The bacterial MmcQ/YjbR family DNA-binding protein poses a mixed chemical problem for an antibody. At the site considered here, aromatic and positively charged side chains project from loops beside nonpolar residues on strands, so one binding surface has to meet both oily and polar groups.

The target sequence is: MDGDQVRNWLRGQPGASETTPFGPDALVYKVGGKMFAVTPLDGSTVTLKCDPGWASVLRAQHSQITPGYHTNKRHWNTVRIDAALPSDLVLEMLEHSYTLVVDSLSRPARSRLRSSS

The starting antibody Fv is: VH: EVQLVESGGDLVKPGGSLKLSCAASGFDLDDYWTSWVRQTPDKRLEWVATISDFDGKEYYPDTVKGRFTISRDNAKNTLYLQMSSLKSEDTAMYYCTRSLEVGEILIPAMGYWGQGTSVTVSS VL: NIMMTQSPSSLAVSAGEKVTMNCKSSQSLRPSMFFNSDLAWYQQKPGQSPKLLIYWVSFRQSGVPDRFTGSGSGTDFTLTISSVQTEDLAVYYCHQHTGNGRITFGGGTKLEIK

This is the structural model for those sequences.
């Protein structure tokens, strides 16, 4: 997947919003008011929420996956978007982040997502 | 509520050692960048040490490298500064600080400060 | 290492006046794509610990009144107080954080109310 494909996937998620709360150079994606991704405007990386156990495994297996620099290192990975990572792995990490954040929402907030999607 | 409470400041002689503590509450130390900053008698602020979230990477200015060690005890939720080979220029109020968090983003700006603990290095 | 120079070192104004104070870095602090330069302003009232006012050049910390405005780019940064209140008597410090973990404070600007 390239940076345009990653951003298109992120925009397409139920209830997703895209804003620039930290200035024009970074796109922040939220669902139910909570961040599930952030990416630079050039699409060179994406920072994603991850189960701590899997986050450690991913970092050990792939040099493109590093601890989140401006995010909590236990729960967030920064993924370099280049041709070297398998597209199905990138997609799995994207889906994982979105799901983790949706599962952390309150019951009313999750219900609003289903009815508006 | 986030609170940081420093202790262990004292009067010590040059060449002596001292260990400062910072008891943290309302958050887990392991989840944030935490630092020691000192204010010298002329009111200048001077960064002393930082320890990063989770992986515990340590950062120091040249003025204290090899003499000061930052550490944390996650079970006690307490940050430490071990000071050795103390000099008169280390005389200061020592503050414990924590990074700011906005919407899951960790910002290096020091969003929370303790009350400070006073260290005097004098013969 | 990046040096931070603040000016003026002190000033006195009447309540209601506009105040501008400056912070200059020895190297450009231009933000990268992922926030790897950080410029903040702190307020220290007499007898108190420093308190964060502004982060990332221009973002107000929660609870900071709208009269405080940060701006600047490159090497030149300003803190502006649009209408000074008596409780704004303090020393103001700028601060930068580099991507390599180093932190530098400016020397401070003391604000007095006439």
């Amino acid at each position: 997947m390239d940076g345009d494909q990653v951003r298109n996937w992120l925009r397409g998620q139920p209830g997703a919003s895209e804003t620039t709360p930290f200035g024009p150079d970074a796109l922040v994606y939220k669902v139910g008011g909570k961040m599930f991704a952030v990416t630079p405007l050039d699409g060179s990386t994406v920072t994603l929420k991850c189960d701590p156990g899997w986050a450690s495994v991913l970092r050990a297996q792939h040099s493109q996956i590093t601890p989140g620099y401006h995010t909590n290192k236990r729960h967030w990975n920064t993924v370099r978007i280049d041709a070297a990572l398998p597209s199905d792995l990138v997609l799995e990490m994207l889906e994982h982040s979105y799901t983790l954040v949706v599962d952390s929402l309150s019951r009313p907030a999750r219900s609003r997502l289903r009815s508006s999607s | 509520e986030v609170q940081l409470v420093e202790s262990g400041g004292d009067l010590v002689k040059p060449g002596g050692s001292l260990k400062l503590s910072c008891a943290a509450s309302g958050f887990d130390l392991d989840d944030y960048w935490t630092s020691w900053v000192r204010q010298t008698p002329d009111k200048r602020l001077e960064w002393v040490a930082t320890i990063s979230d989770f992986d515990g990477k340590e950062y120091y200015p040249d003025t204290v490298k090899g003499r000061f060690t930052i550490s944390r005890d996650n079970a006690k939720n307490t940050l430490y500064l071990q000071m050795s080979s103390l000099k008169s220029e280390d005389t200061a109020m020592y503050y414990c600080t924590r990074s700011l968090e906005v919407g899951e983003i960790l910002i290096p700006a020091m969003g929370y400060w303790g009350q400070g603990t006073s260290v005097t290095v004098s013969s | 290492n990046i040096m931070m120079t603040q000016s003026p070192s002190s000033l006195a104004v009447s309540a209601g006046e506009k105040v501008t104070m400056n912070c200059k870095s020895s190297q450009s602090l231009r933000p990268s794509m992922f926030f790897n330069s950080d410029l903040a302003w702190y307020q220290q009232k007499p007898g108190q610990s420093p308190k964060l006012l502004i982060y990332w050049v221009s973002f107000r910390q929660s609870g900071v009144p709208d009269r405080f405005t940060g701006s600047g780019s490159g090497t030149d940064f300003t803190l502006t107080i649009s209408s000074v209140q008596t409780e704004d008597l303090a020393v103001y410090y700028c601060h930068q954080h580099t991507g390599n973990g180093r932190i530098t404070f400016g020397g401070g600007t003391k604000l007095e109310i006439k």

Antibody residues are marked VH or VL and numbered sequentially along each chain; unmarked residues belong to the target. All structures and effects are computed predictions, without experimental confirmation.

Initially, VH aspartates pair with K73 and R74, and the backbone of VH L106 hydrogen-bonds to H70. Nonpolar side chains from CDR-H3, CDR-L1 and CDR-L2 gather around F22. Each round mutates the parent sequence, meaning the best design so far.

Round 1 combines VH D55W in CDR-H2 with VL W56M in CDR-L2, and is predicted to destabilize the complex greatly. In the parent, the aspartate lies against K73 and the tryptophan against F22. The variant cannot be placed reliably on the target, so neither mutation can be singled out.

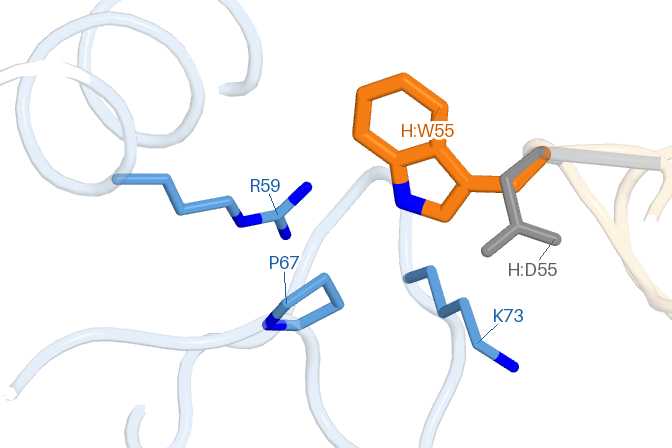
VH D55W overlaid on the parent's pose near R59, P67 and K73, with the old side chain gray, the new one orange and target residues blue. Each close-up shows one of several predicted models, with close polar atoms joined by dashes; some don't hold up in repeat predictions, and the text doesn't count them.

Round 2 pairs VH F54Y in CDR-H2 with VL M33P in CDR-L1, and is predicted to stabilize the complex. The tyrosine preserves the ring's packing against K73 and R74 and adds a hydrogen bond to R59. Where methionine rested on P40, proline only grazes D25 and P40, though it may stiffen its loop. This round alone cannot divide the credit, and both mutations enter the parent sequence.

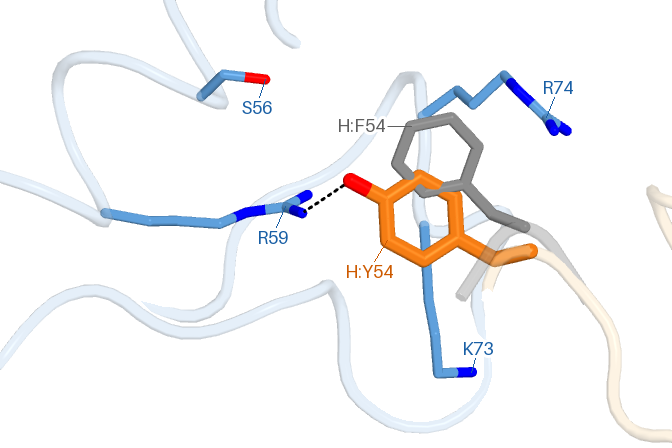
VH F54Y beside S56, R59, K73 and R74.

In round 3, VH I105L in CDR-H3 brings a large predicted destabilization. Both isomers contact F22 and M35, while elsewhere VL P33 gains Y69 and VH Y54 loses its bond to R59. These contacts do not readily explain the penalty; isoleucine's branching near the backbone may suit the loop's shape better. The isoleucine stays.

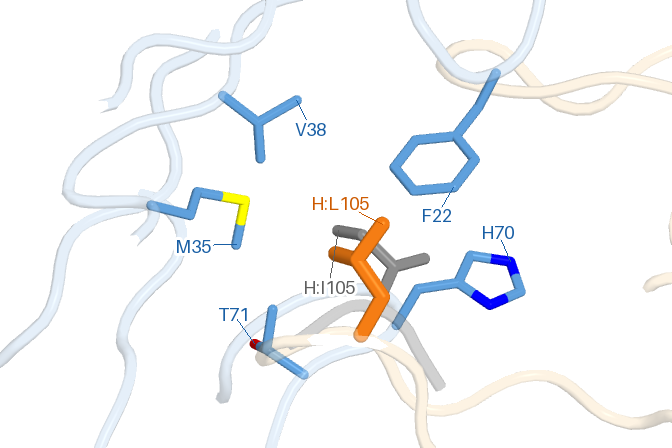
VH I105L among F22, M35, V38, H70 and T71.

Round 4 makes two CDR-H3 mutations, VH V102I and VH P108A, which together are predicted to destabilize the complex severely. Although larger than valine, isoleucine makes less contact with F22, and alanine gives up the proline's contact with H70. VH L106 also stops packing against H70, suggesting a shifted loop for which either mutation could be responsible. Neither is kept.

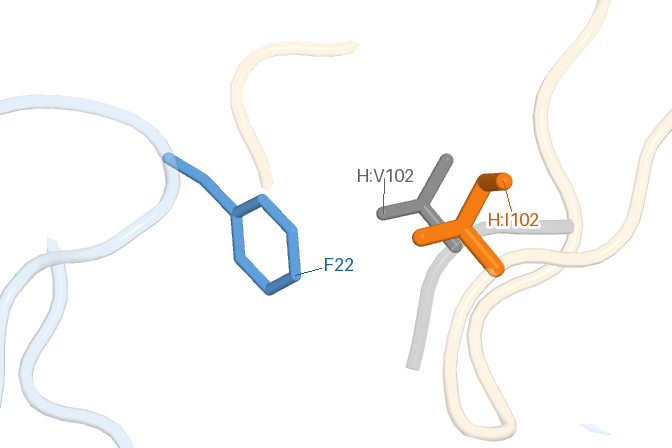
VH V102I next to F22.

VL F35M in CDR-L1 and VL F59V in CDR-L2 follow in round 5, and the predicted complex is far less stable. Methionine retains H70 but loses F22 and A26, while valine no longer reaches F22. Withdrawing two rings from F22 plausibly costs packing, although their shares cannot be separated here. The parent sequence stands.

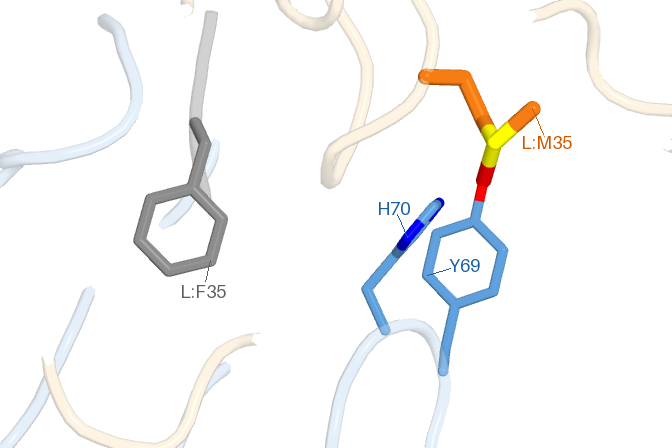
VL F35M near Y69 and H70, with the parent overlaid on the variant's pose.

Round 6 introduces VH D53H in CDR-H2 and VH L106N in CDR-H3, with a strongly destabilizing predicted effect. The original aspartate forms a salt bridge with K73, and the leucine lies against H70 and T71. No dependable binding geometry emerges for the variant, which is dropped. The lost charge, the lost nonpolar surface or both may be the cause.

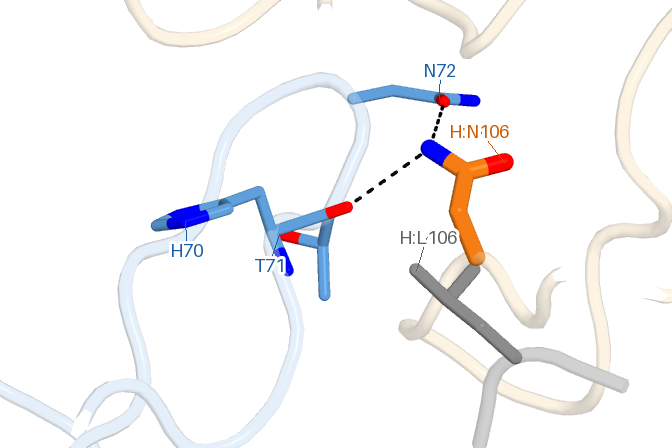
VH L106N alongside H70, T71 and N72.

In round 7, VL F59E is predicted to destabilize the complex greatly. The ring's contact with F22 gives way to a glancing contact with P21, and VH P108 loses H70. A carboxylate is costly to strip of water, so charge beside this nonpolar patch may matter more than the missing ring. The mutation is discarded.

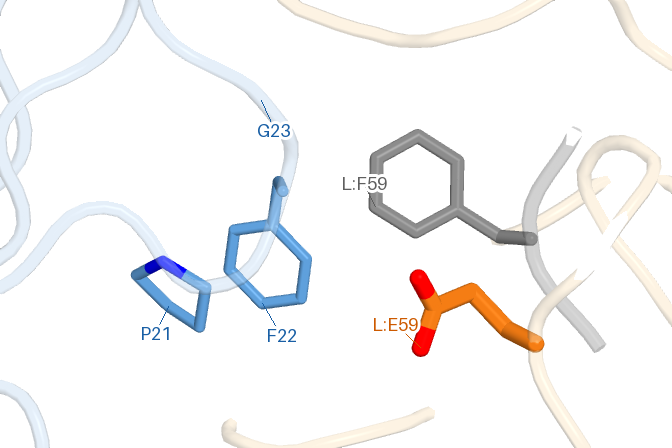
VL F59E near P21, F22 and G23.

Round 8 tests the framework mutation VL Y55V, which is predicted to destabilize the complex. Tyrosine only brushes F22, and valine makes no lasting target contact. So little direct contact changes that the effect may be indirect, perhaps through weaker support for neighboring loops. Tyrosine is retained.

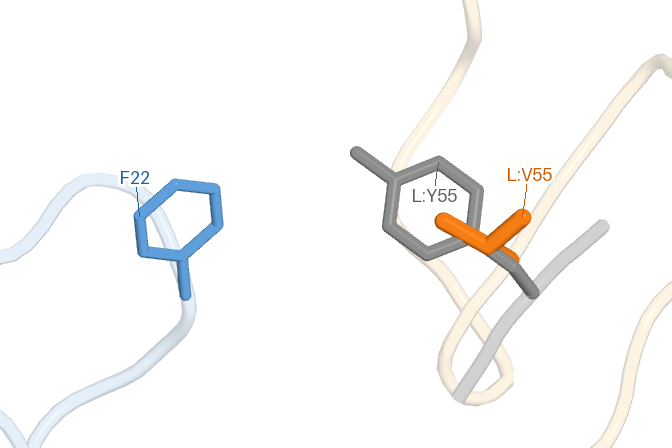
VL Y55V with F22.

The reversion VH Y54F in round 9 leaves predicted stability about the same. Phenylalanine still lies against K73, but lacks the bond to R59 and the contact with R74. The hydroxyl therefore seems dispensable, which points to VL M33P as the likelier source of the gain in round 2. The parent sequence keeps tyrosine.

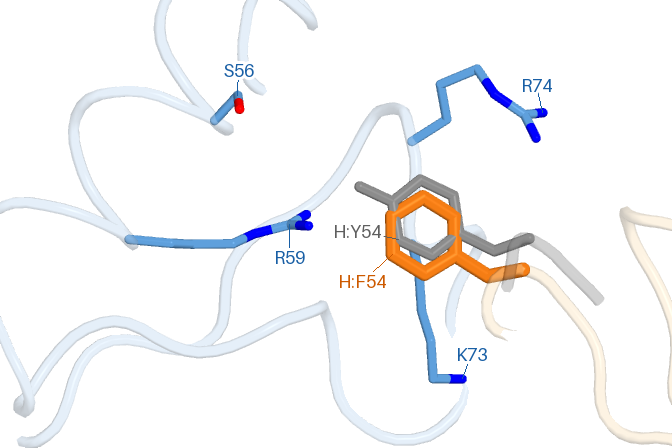
VH Y54F beside S56, R59, K73 and R74.

Round 10 tries VH Y54L, and a large destabilization is predicted. Leucine touches K73 and R74 but cannot bond to R59. Because phenylalanine lacks that bond too and is tolerated, the important feature is probably the aromatic ring, whose flat, electron-rich face suits lysine and arginine. Leucine is set aside.

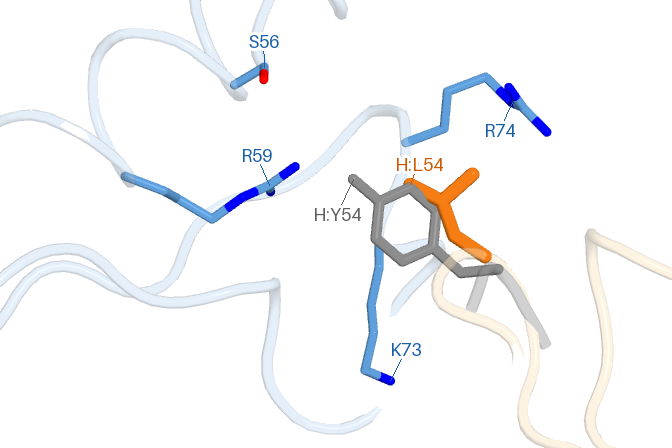
VH Y54L beside S56, R59, K73 and R74.

With VH D31P in CDR-H1, round 11 is predicted to be essentially neutral. A hydrogen bond to N72 and a salt bridge to R74 are exchanged for simple packing against N72. Nearby VH aspartates may already satisfy R74, and exposed salt bridges often contribute little. The mutation is not carried forward.

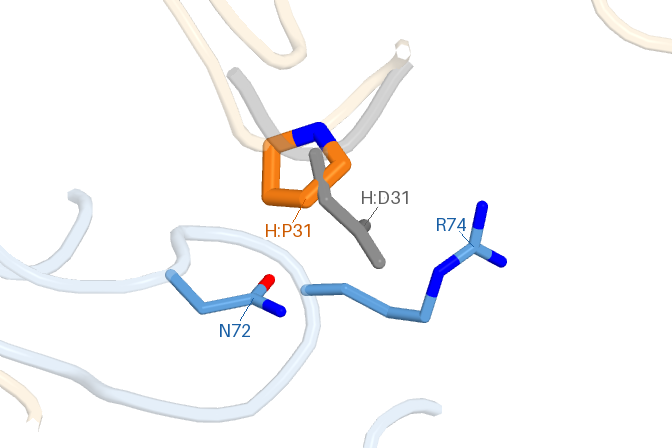
VH D31P near N72 and R74.

In round 12, VL S32D in CDR-L1 is predicted to stabilize the complex. Serine scarcely reaches Y69, whereas aspartate rests against it and hydrogen-bonds to both Y69 and H70. Its carboxylate offers two acceptor oxygens at a greater reach, apparently outweighing the contacts lost between VH P108 and H70 and between VL F34 and T39. It joins the parent sequence.

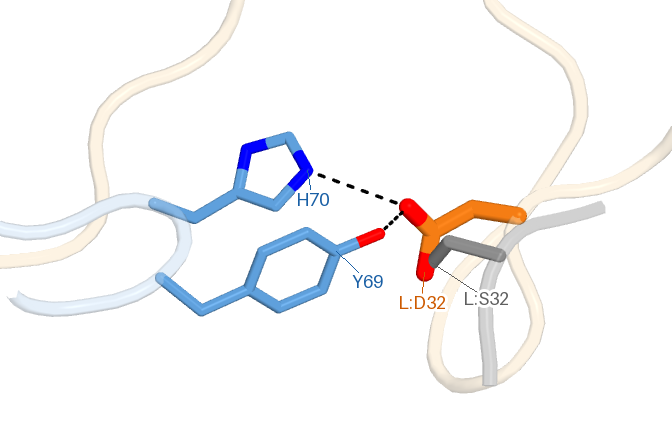
VL S32D with Y69 and H70.

Round 13 makes VL F34M in the same loop, and the predicted complex becomes more stable. In the parent, phenylalanine contacts P40 and Y69; methionine keeps both and also reaches A26 and T39. A flexible chain probably follows this surface better than a rigid ring does. The mutation is adopted.

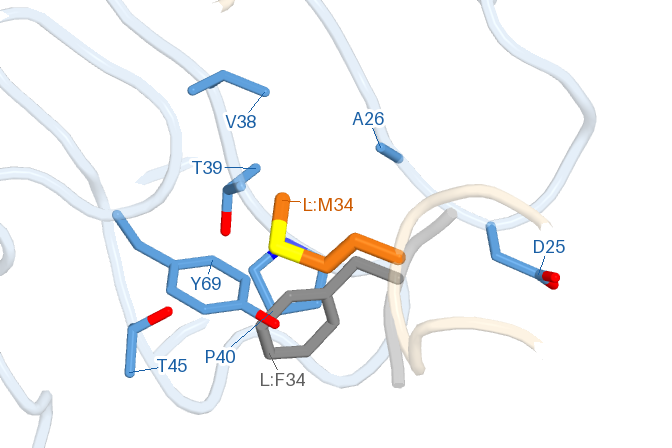
VL F34M among A26, V38, T39, P40 and Y69.

VL F59N, in round 14, makes no appreciable difference to predicted stability. Asparagine merely skims P21 and F22 where the ring packed against F22, and VL M34 gains V38. Although the parent has since changed, this supports charge as the problem in round 7 and casts suspicion on VL F35M in round 5. Phenylalanine remains.

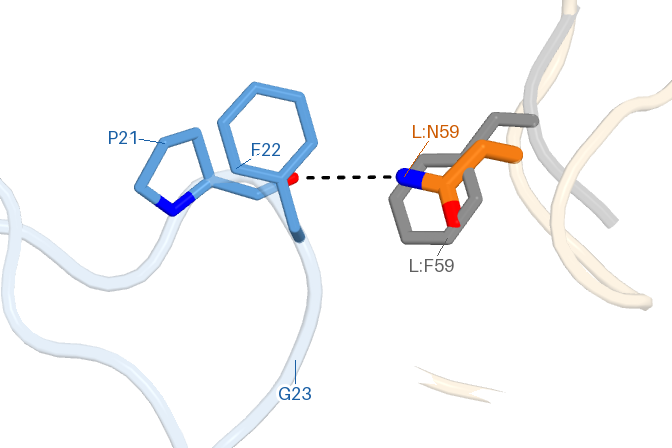
VL F59N near P21, F22 and G23.

Round 15 introduces VH D55E, which is predicted neither to stabilize nor to destabilize the complex. Neither acid holds a steady target contact in this background, so the extra methylene presumably has little to disturb. The parent sequence is unchanged.

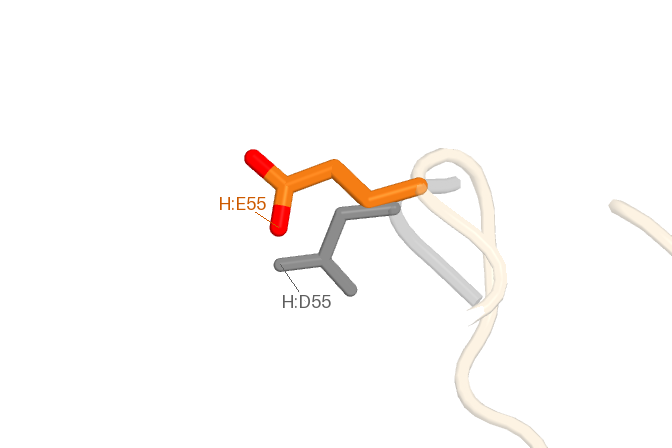
VH D55E, with no target residue close enough to be drawn.

The best design is that of round 13, carrying VH F54Y, VL S32D, VL M33P and VL F34M. Its interface is modelled with confidence, and its complex is predicted to be far more stable than the starting one.

Its sequence is: VH: EVQLVESGGDLVKPGGSLKLSCAASGFDLDDYWTSWVRQTPDKRLEWVATISDYDGKEYYPDTVKGRFTISRDNAKNTLYLQMSSLKSEDTAMYYCTRSLEVGEILIPAMGYWGQGTSVTVSS VL: NIMMTQSPSSLAVSAGEKVTMNCKSSQSLRPDPMFNSDLAWYQQKPGQSPKLLIYWVSFRQSGVPDRFTGSGSGTDFTLTISSVQTEDLAVYYCHQHTGNGRITFGGGTKLEIK

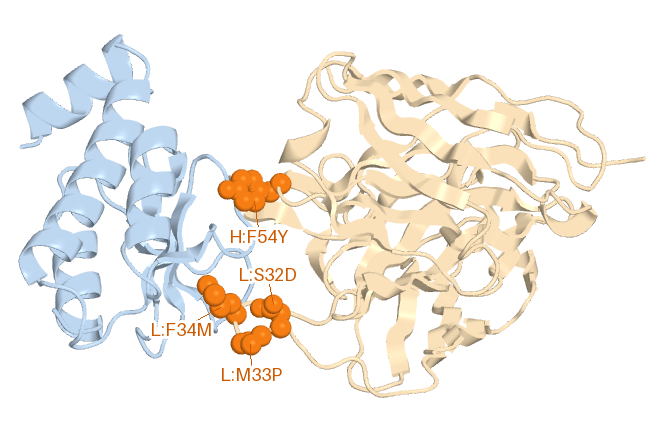
The whole final complex, with the target pale blue, the antibody pale orange and side chains that differ from the start as orange spheres.

For this target, the predictions favor a closely fitted nonpolar surface around F22 and M35, supplied by VH I105 together with VH V102, VL F35 and VL W56, although the latter three are tested only in paired mutations. Toward Y69 and H70, they favor an aspartate acceptor at VL 32, alongside the retained backbone bonds of VH L106. The same CDR-L1 loop benefits from flexible methionine at VL 34 and probably from proline at VL 33. Against K73 and R74, they favor an aromatic ring at VH 54 amid acidic residues such as VH D53.

There is some freedom at VH 31, VH 55 and VL 59. The changes to avoid are a negative charge at VL 59, an aliphatic replacement at VH 54 or VL 55, and reshaping of the nonpolar CDR-H3 residues, where even exchanging isoleucine for leucine carries a large predicted cost.